# Reading edits to a minibinder for a Babesia thioredoxin domain

The starting design is a 92-residue minibinder modelled against a thioredoxin domain-containing protein from Babesia. Every structure and binding outcome described here is a computer prediction, not a measurement.

Target sequence: MVTFGSAVFGGAFRTLLNTQRRYIVKVVKTPEEYEAGLKVKDYALAKFSASWCKPCQKSKVFVEELSDEHPEFHFLEVDVDELPQIADEEGVKSIPMYKIFKHGKVIDIHIGGDKQQLKEVIQKCQPG

Starting design: QPYKIPSLSPVDPKEAAKEFLEKIENIKEMSSNELQHLLHAAIMALKGKPSEEVKNKIRESLKEIERLIKEKGLKVSDNLQSFIDYLKEKLQ

Predicted structure:
């Protein structure tokens, strides 16, 4: 059925048609998904993590909240044990590590679990 | 506090189990960094649902690491402790 009432401004418009809001952060399964994910929007944030990394797990809900607050970013999560080639190519030596991309190019990097510092890094990258 | 990524362990759980079984023979002489690599291989092996024999070897390695800490005063980094905790949780 066609979507009357779907003329809502902003990035949330598509989610009204599709009530799937469970995975705002894309968990990357393949190198191809990673490379494509950097190009989905003008901005991307890639989180590098692992299942055994407690600071990485503790920040999960906070990062999901950030993805909801910043629809101009495509949020990705990369498990370094499942995708070691991507971690090596990106020079990831410590986790959690966050890379911010604009038009597929790295514009900032944040390392560590400090939630306020991550929030400030994202806010700095925006025009307003 | 960021956690350092250990040196590469095999992504294939069966290869990781083989690496773990080979390395455990030298566990008494391992440095803290070598123990981190050993336990990371154990973590990768567990993703493949290994045999009970492999799981028991992992449990034995955790007990041996506790003994090494006590007897040799082995320094336990945040990474090594996180691997120990993770494996204990998964192997209850």

The binder's N-terminal loop lies along the target, with backbone hydrogen bonds from binder Tyr3 to target Ile95 and from binder Ile5 to target Lys93. Binder Tyr3, Pro6, Ile43, Phe83 and Tyr86 gather around target Trp52. On binder helix 2, His40 hydrogen-bonds to target Asp81, and on helix 4, Asp85 forms a salt bridge with target Lys54.

Each round edits the best design so far and is compared with it.

## Round 1

Problem: Is Lys47Val/Tyr86Met predicted to disrupt association with the target?

Solution: Yes, modelled association suffers, and the starting design stays. Before the edits, binder Lys47 on helix 2 grazes target Asp81 and Glu82, while Tyr86 on helix 4 rests against target Ser51 and Trp52. The variant cannot be placed reliably. Losing an aromatic ring beside the tryptophan or a positive charge near the acids could each be responsible.

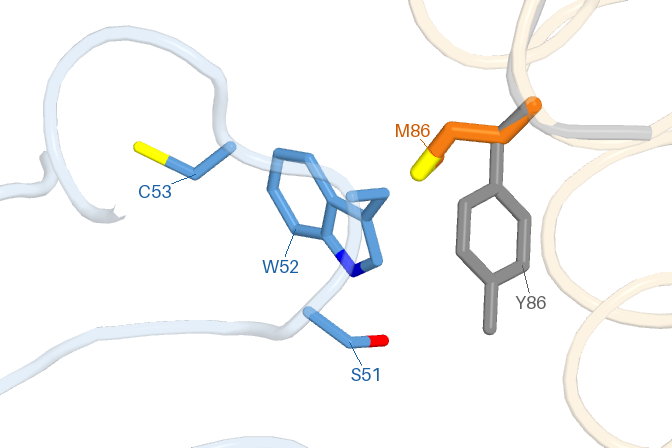
Tyr86Met, laid onto the earlier design's pose near target Ser51, Trp52 and Cys53, with the old side chain gray, the new one orange and target residues blue. These views use one predicted model apiece and draw its polar contacts as dashes; the text counts only contacts that most of the models share.

## Round 2

Problem: Should Pro2Met/Lys4Phe be considered a predicted gain-of-binding variant?

Solution: Yes, it gains predicted binding, and both edits carry forward. In the binder's N-terminal loop, Pro2 leans on target Ile111, whereas Met2 brushes target Ser94 and Ile95. Binder Phe4, like the lysine before it, only skims target Trp52, Lys93 and Ser94. These light contacts do not explain the gain.

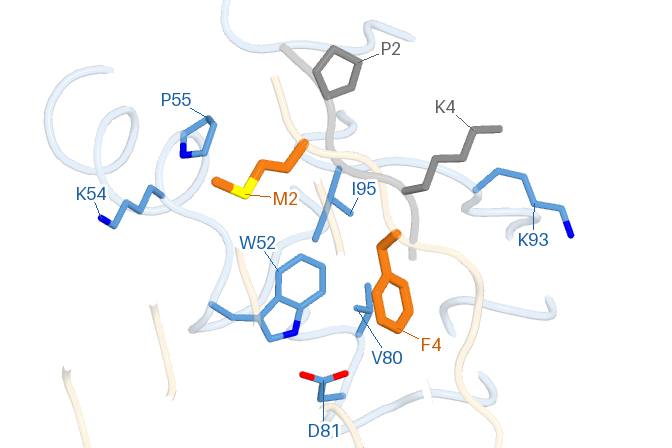
Pro2Met/Lys4Phe, with target residues including Trp52, Lys93 and Ile95.

## Round 3

Problem: Where does Met2Val/Asn79Gln stand against the best design so far in predicted binding?

Solution: Ahead, so both edits are kept. Binder Val2 settles against target Ser94 and Ile95, which methionine only brushed, suggesting that a compact branched side chain fits there. Position 79 on binder helix 4 remains at the fringe of target Trp52. Elsewhere, binder His40 gains contact with Trp52, Ser82 meets target Lys54, and Asp85 recovers its salt bridge to that lysine. Neither edit can be credited alone.

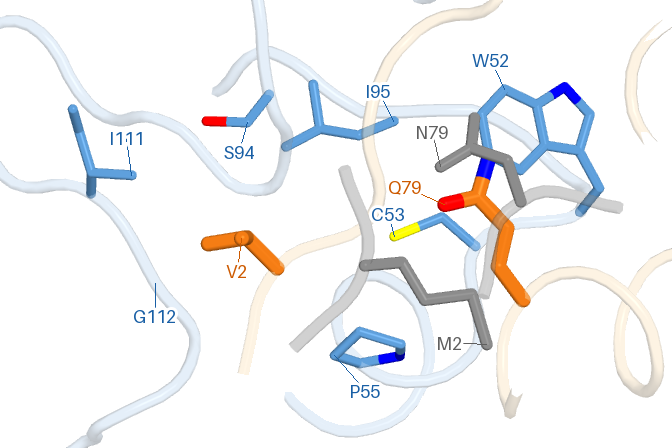
Met2Val/Asn79Gln, with target residues including Trp52, Ser94 and Ile95.

## Round 4

Problem: Would you expect Leu8Met to loosen the binder's hold?

Solution: No, the predicted hold tightens, and Met8 is kept. Neither side chain at this binder loop position makes lasting contact with the target, so the contacts leave the gain unexplained. Flexible methionine may help the loop settle.

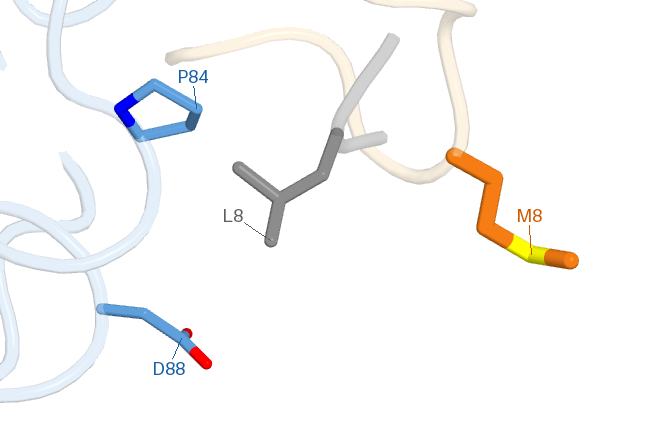
Leu8Met, with target Pro84 and Asp88.

## Round 5

Problem: Does Met30Glu/Gln79Asn disrupt the modelled association?

Solution: Yes, severely, and the edits are dropped. Binder loop position 30 has no persistent target contact with either side chain, and position 79 still just grazes target Trp52. Binder Met8 even gains contact with target Pro84, and Ser82 a hydrogen bond to the Trp52 backbone. The interface does not explain the loss, though replacing hydrophobic Met30 with a charge might unsettle the binder's fold.

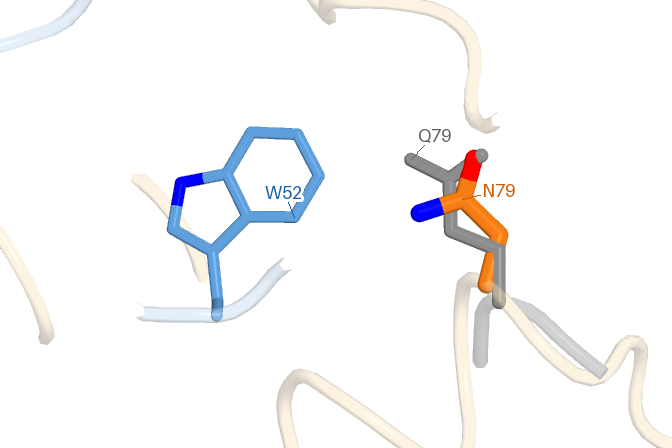
Gln79Asn, with target Trp52.

## Round 6

Problem: Is Val11Glu/Met44Val/Gln79Asn expected to gain binding?

Solution: No, it loses predicted binding heavily and is discarded. Beforehand, binder Val11 in the N-terminal loop sits against target Pro84, Met44 on helix 2 lies against target Asp81, and Gln79 skims target Trp52. Afterwards, no dependable binding arrangement emerges. Glutamate may suit the nonpolar proline poorly, but the three edits cannot be separated here.

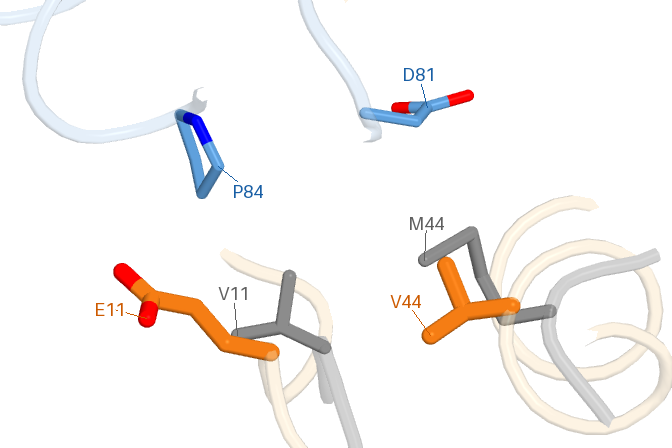
Val11Glu and Met44Val, with target Asp81 and Pro84.

## Round 7

Problem: Where does Val11Glu/His37Tyr stand in predicted binding relative to the best design so far?

Solution: Behind, so it is set aside. Binder Glu11 keeps valine's contact with target Pro84 but brings a negative charge close to target Asp88, where repulsion is plausible. Position 37 on binder helix 2 has no lasting target contact before or after. The charge clash is a candidate cause, though this pair does not isolate it.

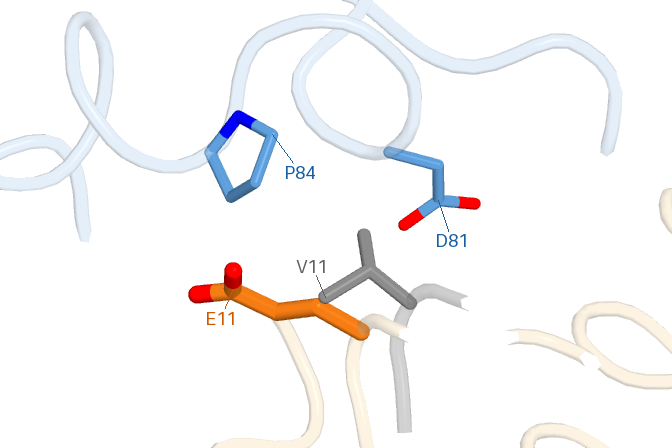
Val11Glu, with target Asp81 and Pro84.

## Round 8

Problem: Would you expect His40Ala/Met44Leu to loosen the binder's hold?

Solution: Yes, the predicted hold loosens greatly, and neither edit is kept. Binder His40 lies against target Trp52 and hydrogen-bonds to target Asp81, which binder Met44 also touches. The variant's placement is uncertain. Alanine offers neither a ring nor a side-chain hydrogen bond, making it the likelier cause, although Leu44 may contribute.

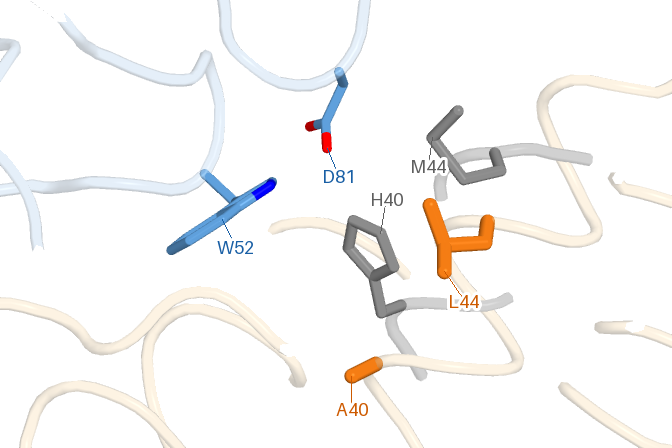
His40Ala/Met44Leu, with target Trp52 and Asp81.

## Round 9

Problem: Is Phe4Lys predicted to disrupt association?

Solution: No, modelled association is about the same, and the best design so far retains Phe4. In that design the ring rests on target Ser94, while lysine only grazes target Trp52, Lys93 and Ser94. The ring's contact apparently adds little, hinting that the round 2 gain owed more to binder position 2.

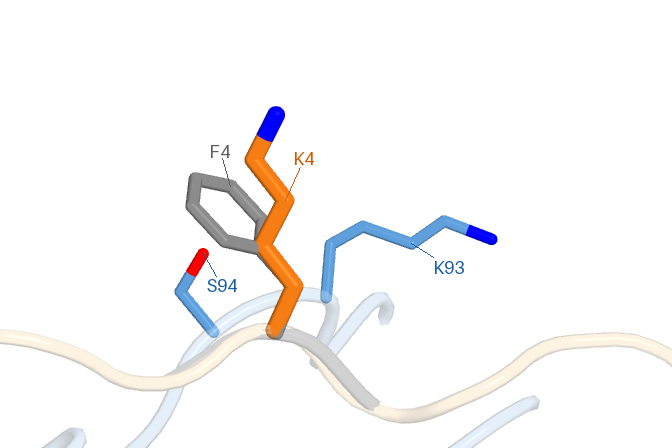
Phe4Lys, with target Lys93 and Ser94.

## Round 10

Problem: Should His37Tyr count as a predicted gain-of-binding variant?

Solution: No, it loses predicted binding, and His37 stays. Neither side chain engages the target consistently, so the contacts give no reason. Because this edit hurts by itself, the round 7 loss cannot simply be blamed on binder Glu11.

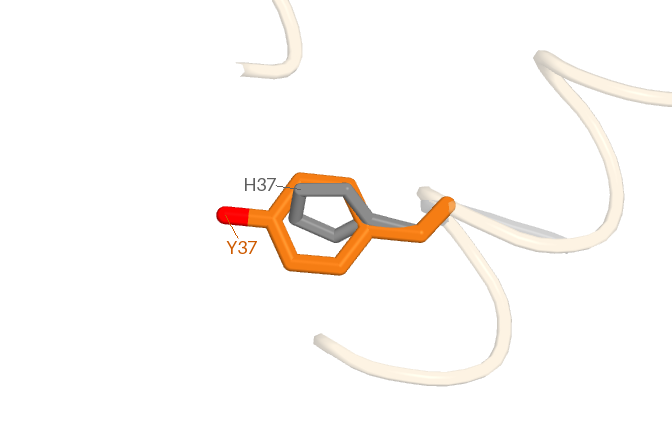
His37Tyr, with no target residue close enough to be drawn.

## Round 11

Problem: How does Lys47Leu compare with the best design so far in modelled binding?

Solution: It falls behind and is not adopted. Binder Lys47 now forms a salt bridge with target Glu82, and leucine trades this for contact with target Asp81. Binder Pro6 also loses touch with target Trp52, and Tyr86 loses a hydrogen bond to target Ser51. With these neighbours, the new contact seems not to repay the losses.

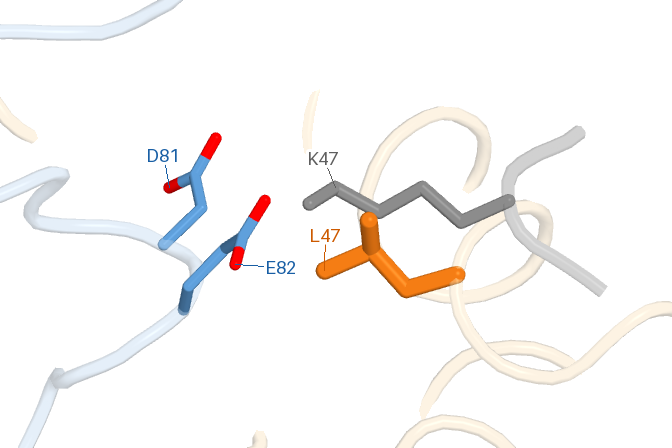
Lys47Leu, with target Asp81 and Glu82.

## Round 12

Problem: Would you expect Ile5Glu/Phe83Trp to loosen the binder's hold?

Solution: Yes, the predicted hold is far looser, and the pair is rejected. Binder Ile5 nestles among target Val80, Val92, Lys93 and Ile95, while Phe83 on helix 4 meets target Trp52. The variant has no trustworthy modelled position. Burying a charge in that largely hydrophobic patch is probably costly, and the bulkier Trp83 may also crowd the interface.

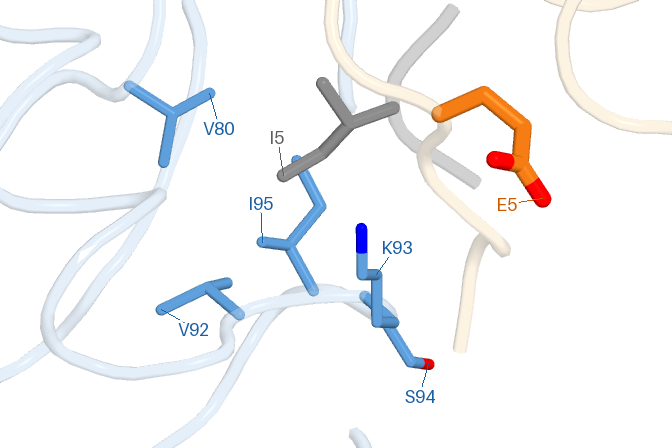
Ile5Glu, with target Val80, Val92, Lys93, Ser94 and Ile95.

## Round 13

Problem: Does Phe4Lys/Met44Val/Lys47Leu disrupt the predicted association?

Solution: No, modelled association improves, and all three edits carry forward. Binder Lys4 gives up close contact with target Ser94, and Val44 only grazes target Asp81, which methionine lay against. Binder Leu47 replaces the salt bridge by resting on both target Asp81 and Glu82. The Pro6 and Tyr86 interactions lost in round 11 are lost again.

Alone, Phe4Lys is neutral and Lys47Leu unfavorable, so the gain seems to need Val44 or the combination. The smaller valine may make room for leucine to settle.

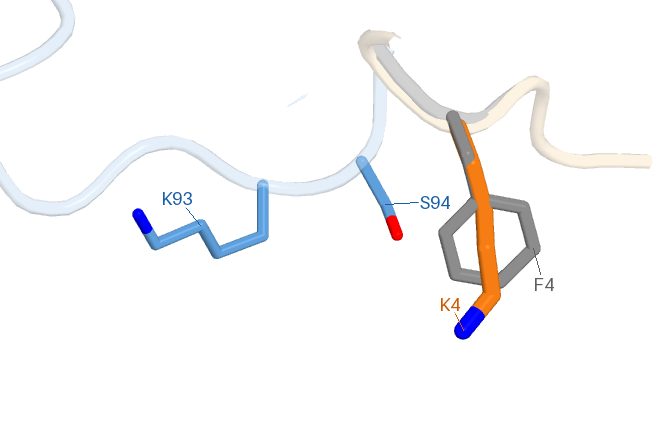
Phe4Lys, with target Lys93 and Ser94.

## Round 14

Problem: Is Lys4Pro/Val44Trp a predicted gain-of-binding variant?

Solution: No, predicted binding drops sharply, and the edits are dropped. Binder Pro4 still skims target Lys93 and Ser94 but no longer Trp52. Binder Trp44 presses against target Asp81 and hydrogen-bonds to it, and Met8 reaches target Val80, yet His40 loses its packing against Asp81. Tryptophan may crowd the histidine, or proline may strain the loop between its backbone hydrogen bonds.

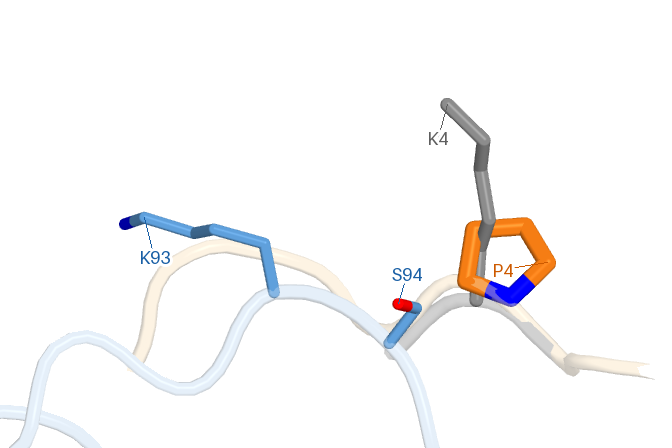
Lys4Pro, with target Lys93 and Ser94.

## Round 15

Problem: Where does Val2Ile/His40Trp stand against the best design so far in predicted binding?

Solution: Far behind, so it is discarded. Binder Val2 fits against target Ser94 and Ile95, and His40 spans target Trp52 and Asp81. With both enlarged, the modelled complex becomes unreliable. Together with round 8, this suggests that histidine's size and hydrogen bonding suit position 40, though neither round changes it alone.

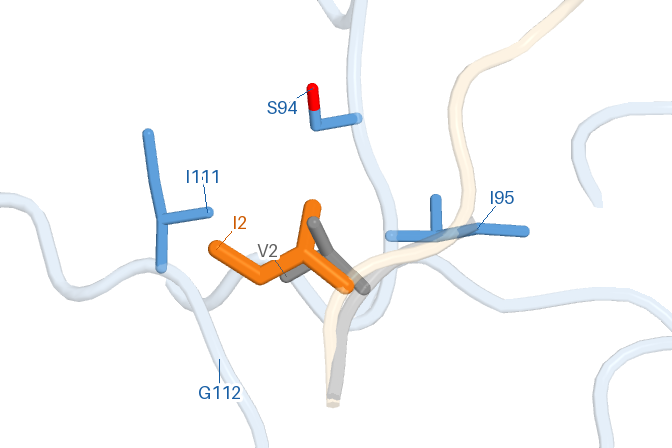
Val2Ile, with target Ser94, Ile95, Ile111 and Gly112.

## Round 16

Problem: Would you expect Tyr3Val to loosen the binder's hold?

Solution: Yes, the predicted hold weakens greatly, and Tyr3 stays. Valine preserves the backbone hydrogen bond to target Ile95 and contact with target Trp52, Cys53 and Pro55, but misses Lys54. Binder Val2, His40 and Ser82 lose contact with target Ile95, Trp52 and Lys54, respectively, although Tyr86 regains its hydrogen bond to target Ser51. The large ring appears to brace the surrounding interface.

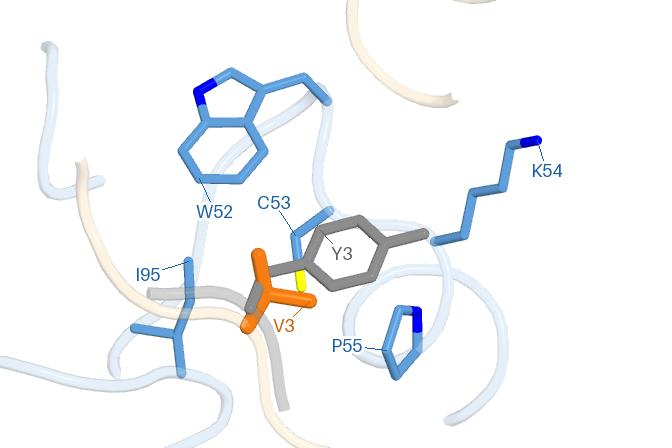
Tyr3Val, with target Trp52, Cys53, Lys54, Pro55 and Ile95.

## The final design

The best design overall comes from round 13 and differs from the start by Pro2Val/Leu8Met/Met44Val/Lys47Leu/Asn79Gln. Its predicted binding is far better, and its interface is modelled with confidence.

Final design: QVYKIPSMSPVDPKEAAKEFLEKIENIKEMSSNELQHLLHAAIVALLGKPSEEVKNKIRESLKEIERLIKEKGLKVSDQLQSFIDYLKEKLQ

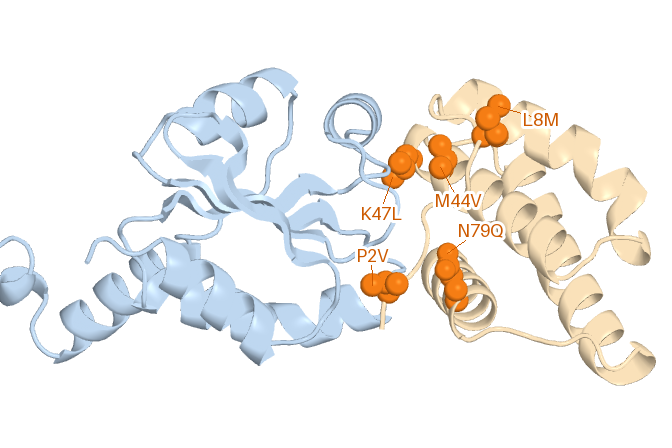
The final complex, with the target pale blue, the binder pale orange and side chains that differ from the start as orange spheres.

## What this target wants from a binder

The predictions favor a loop that hydrogen-bonds to the backbone of target Lys93 and Ile95. It carries a compact hydrophobic residue at binder position 2, a large aromatic at 3, and isoleucine at 5 for the patch around target Val80 and Val92. Binder position 4 accepts lysine or phenylalanine, methionine is preferred to leucine at 8, and Val11 covers target Pro84.

On the helices, the favored design surrounds target Trp52 with binder Ile43, Phe83 and Tyr86, links it to target Asp81 through His40, and meets target Lys54 with Ser82 and Asp85. Binder Leu47 is favored beside target Asp81 and Glu82 only in the combination that includes Val44.

The clearest edits to avoid are Tyr3Val and His37Tyr, each predicted to hurt alone. Combined edits also argue, less directly, against acids at binder positions 5, 11 and 30, replacement of His40 or Tyr86, a return to asparagine at 79, proline at 4, and tryptophan at 44 or 83.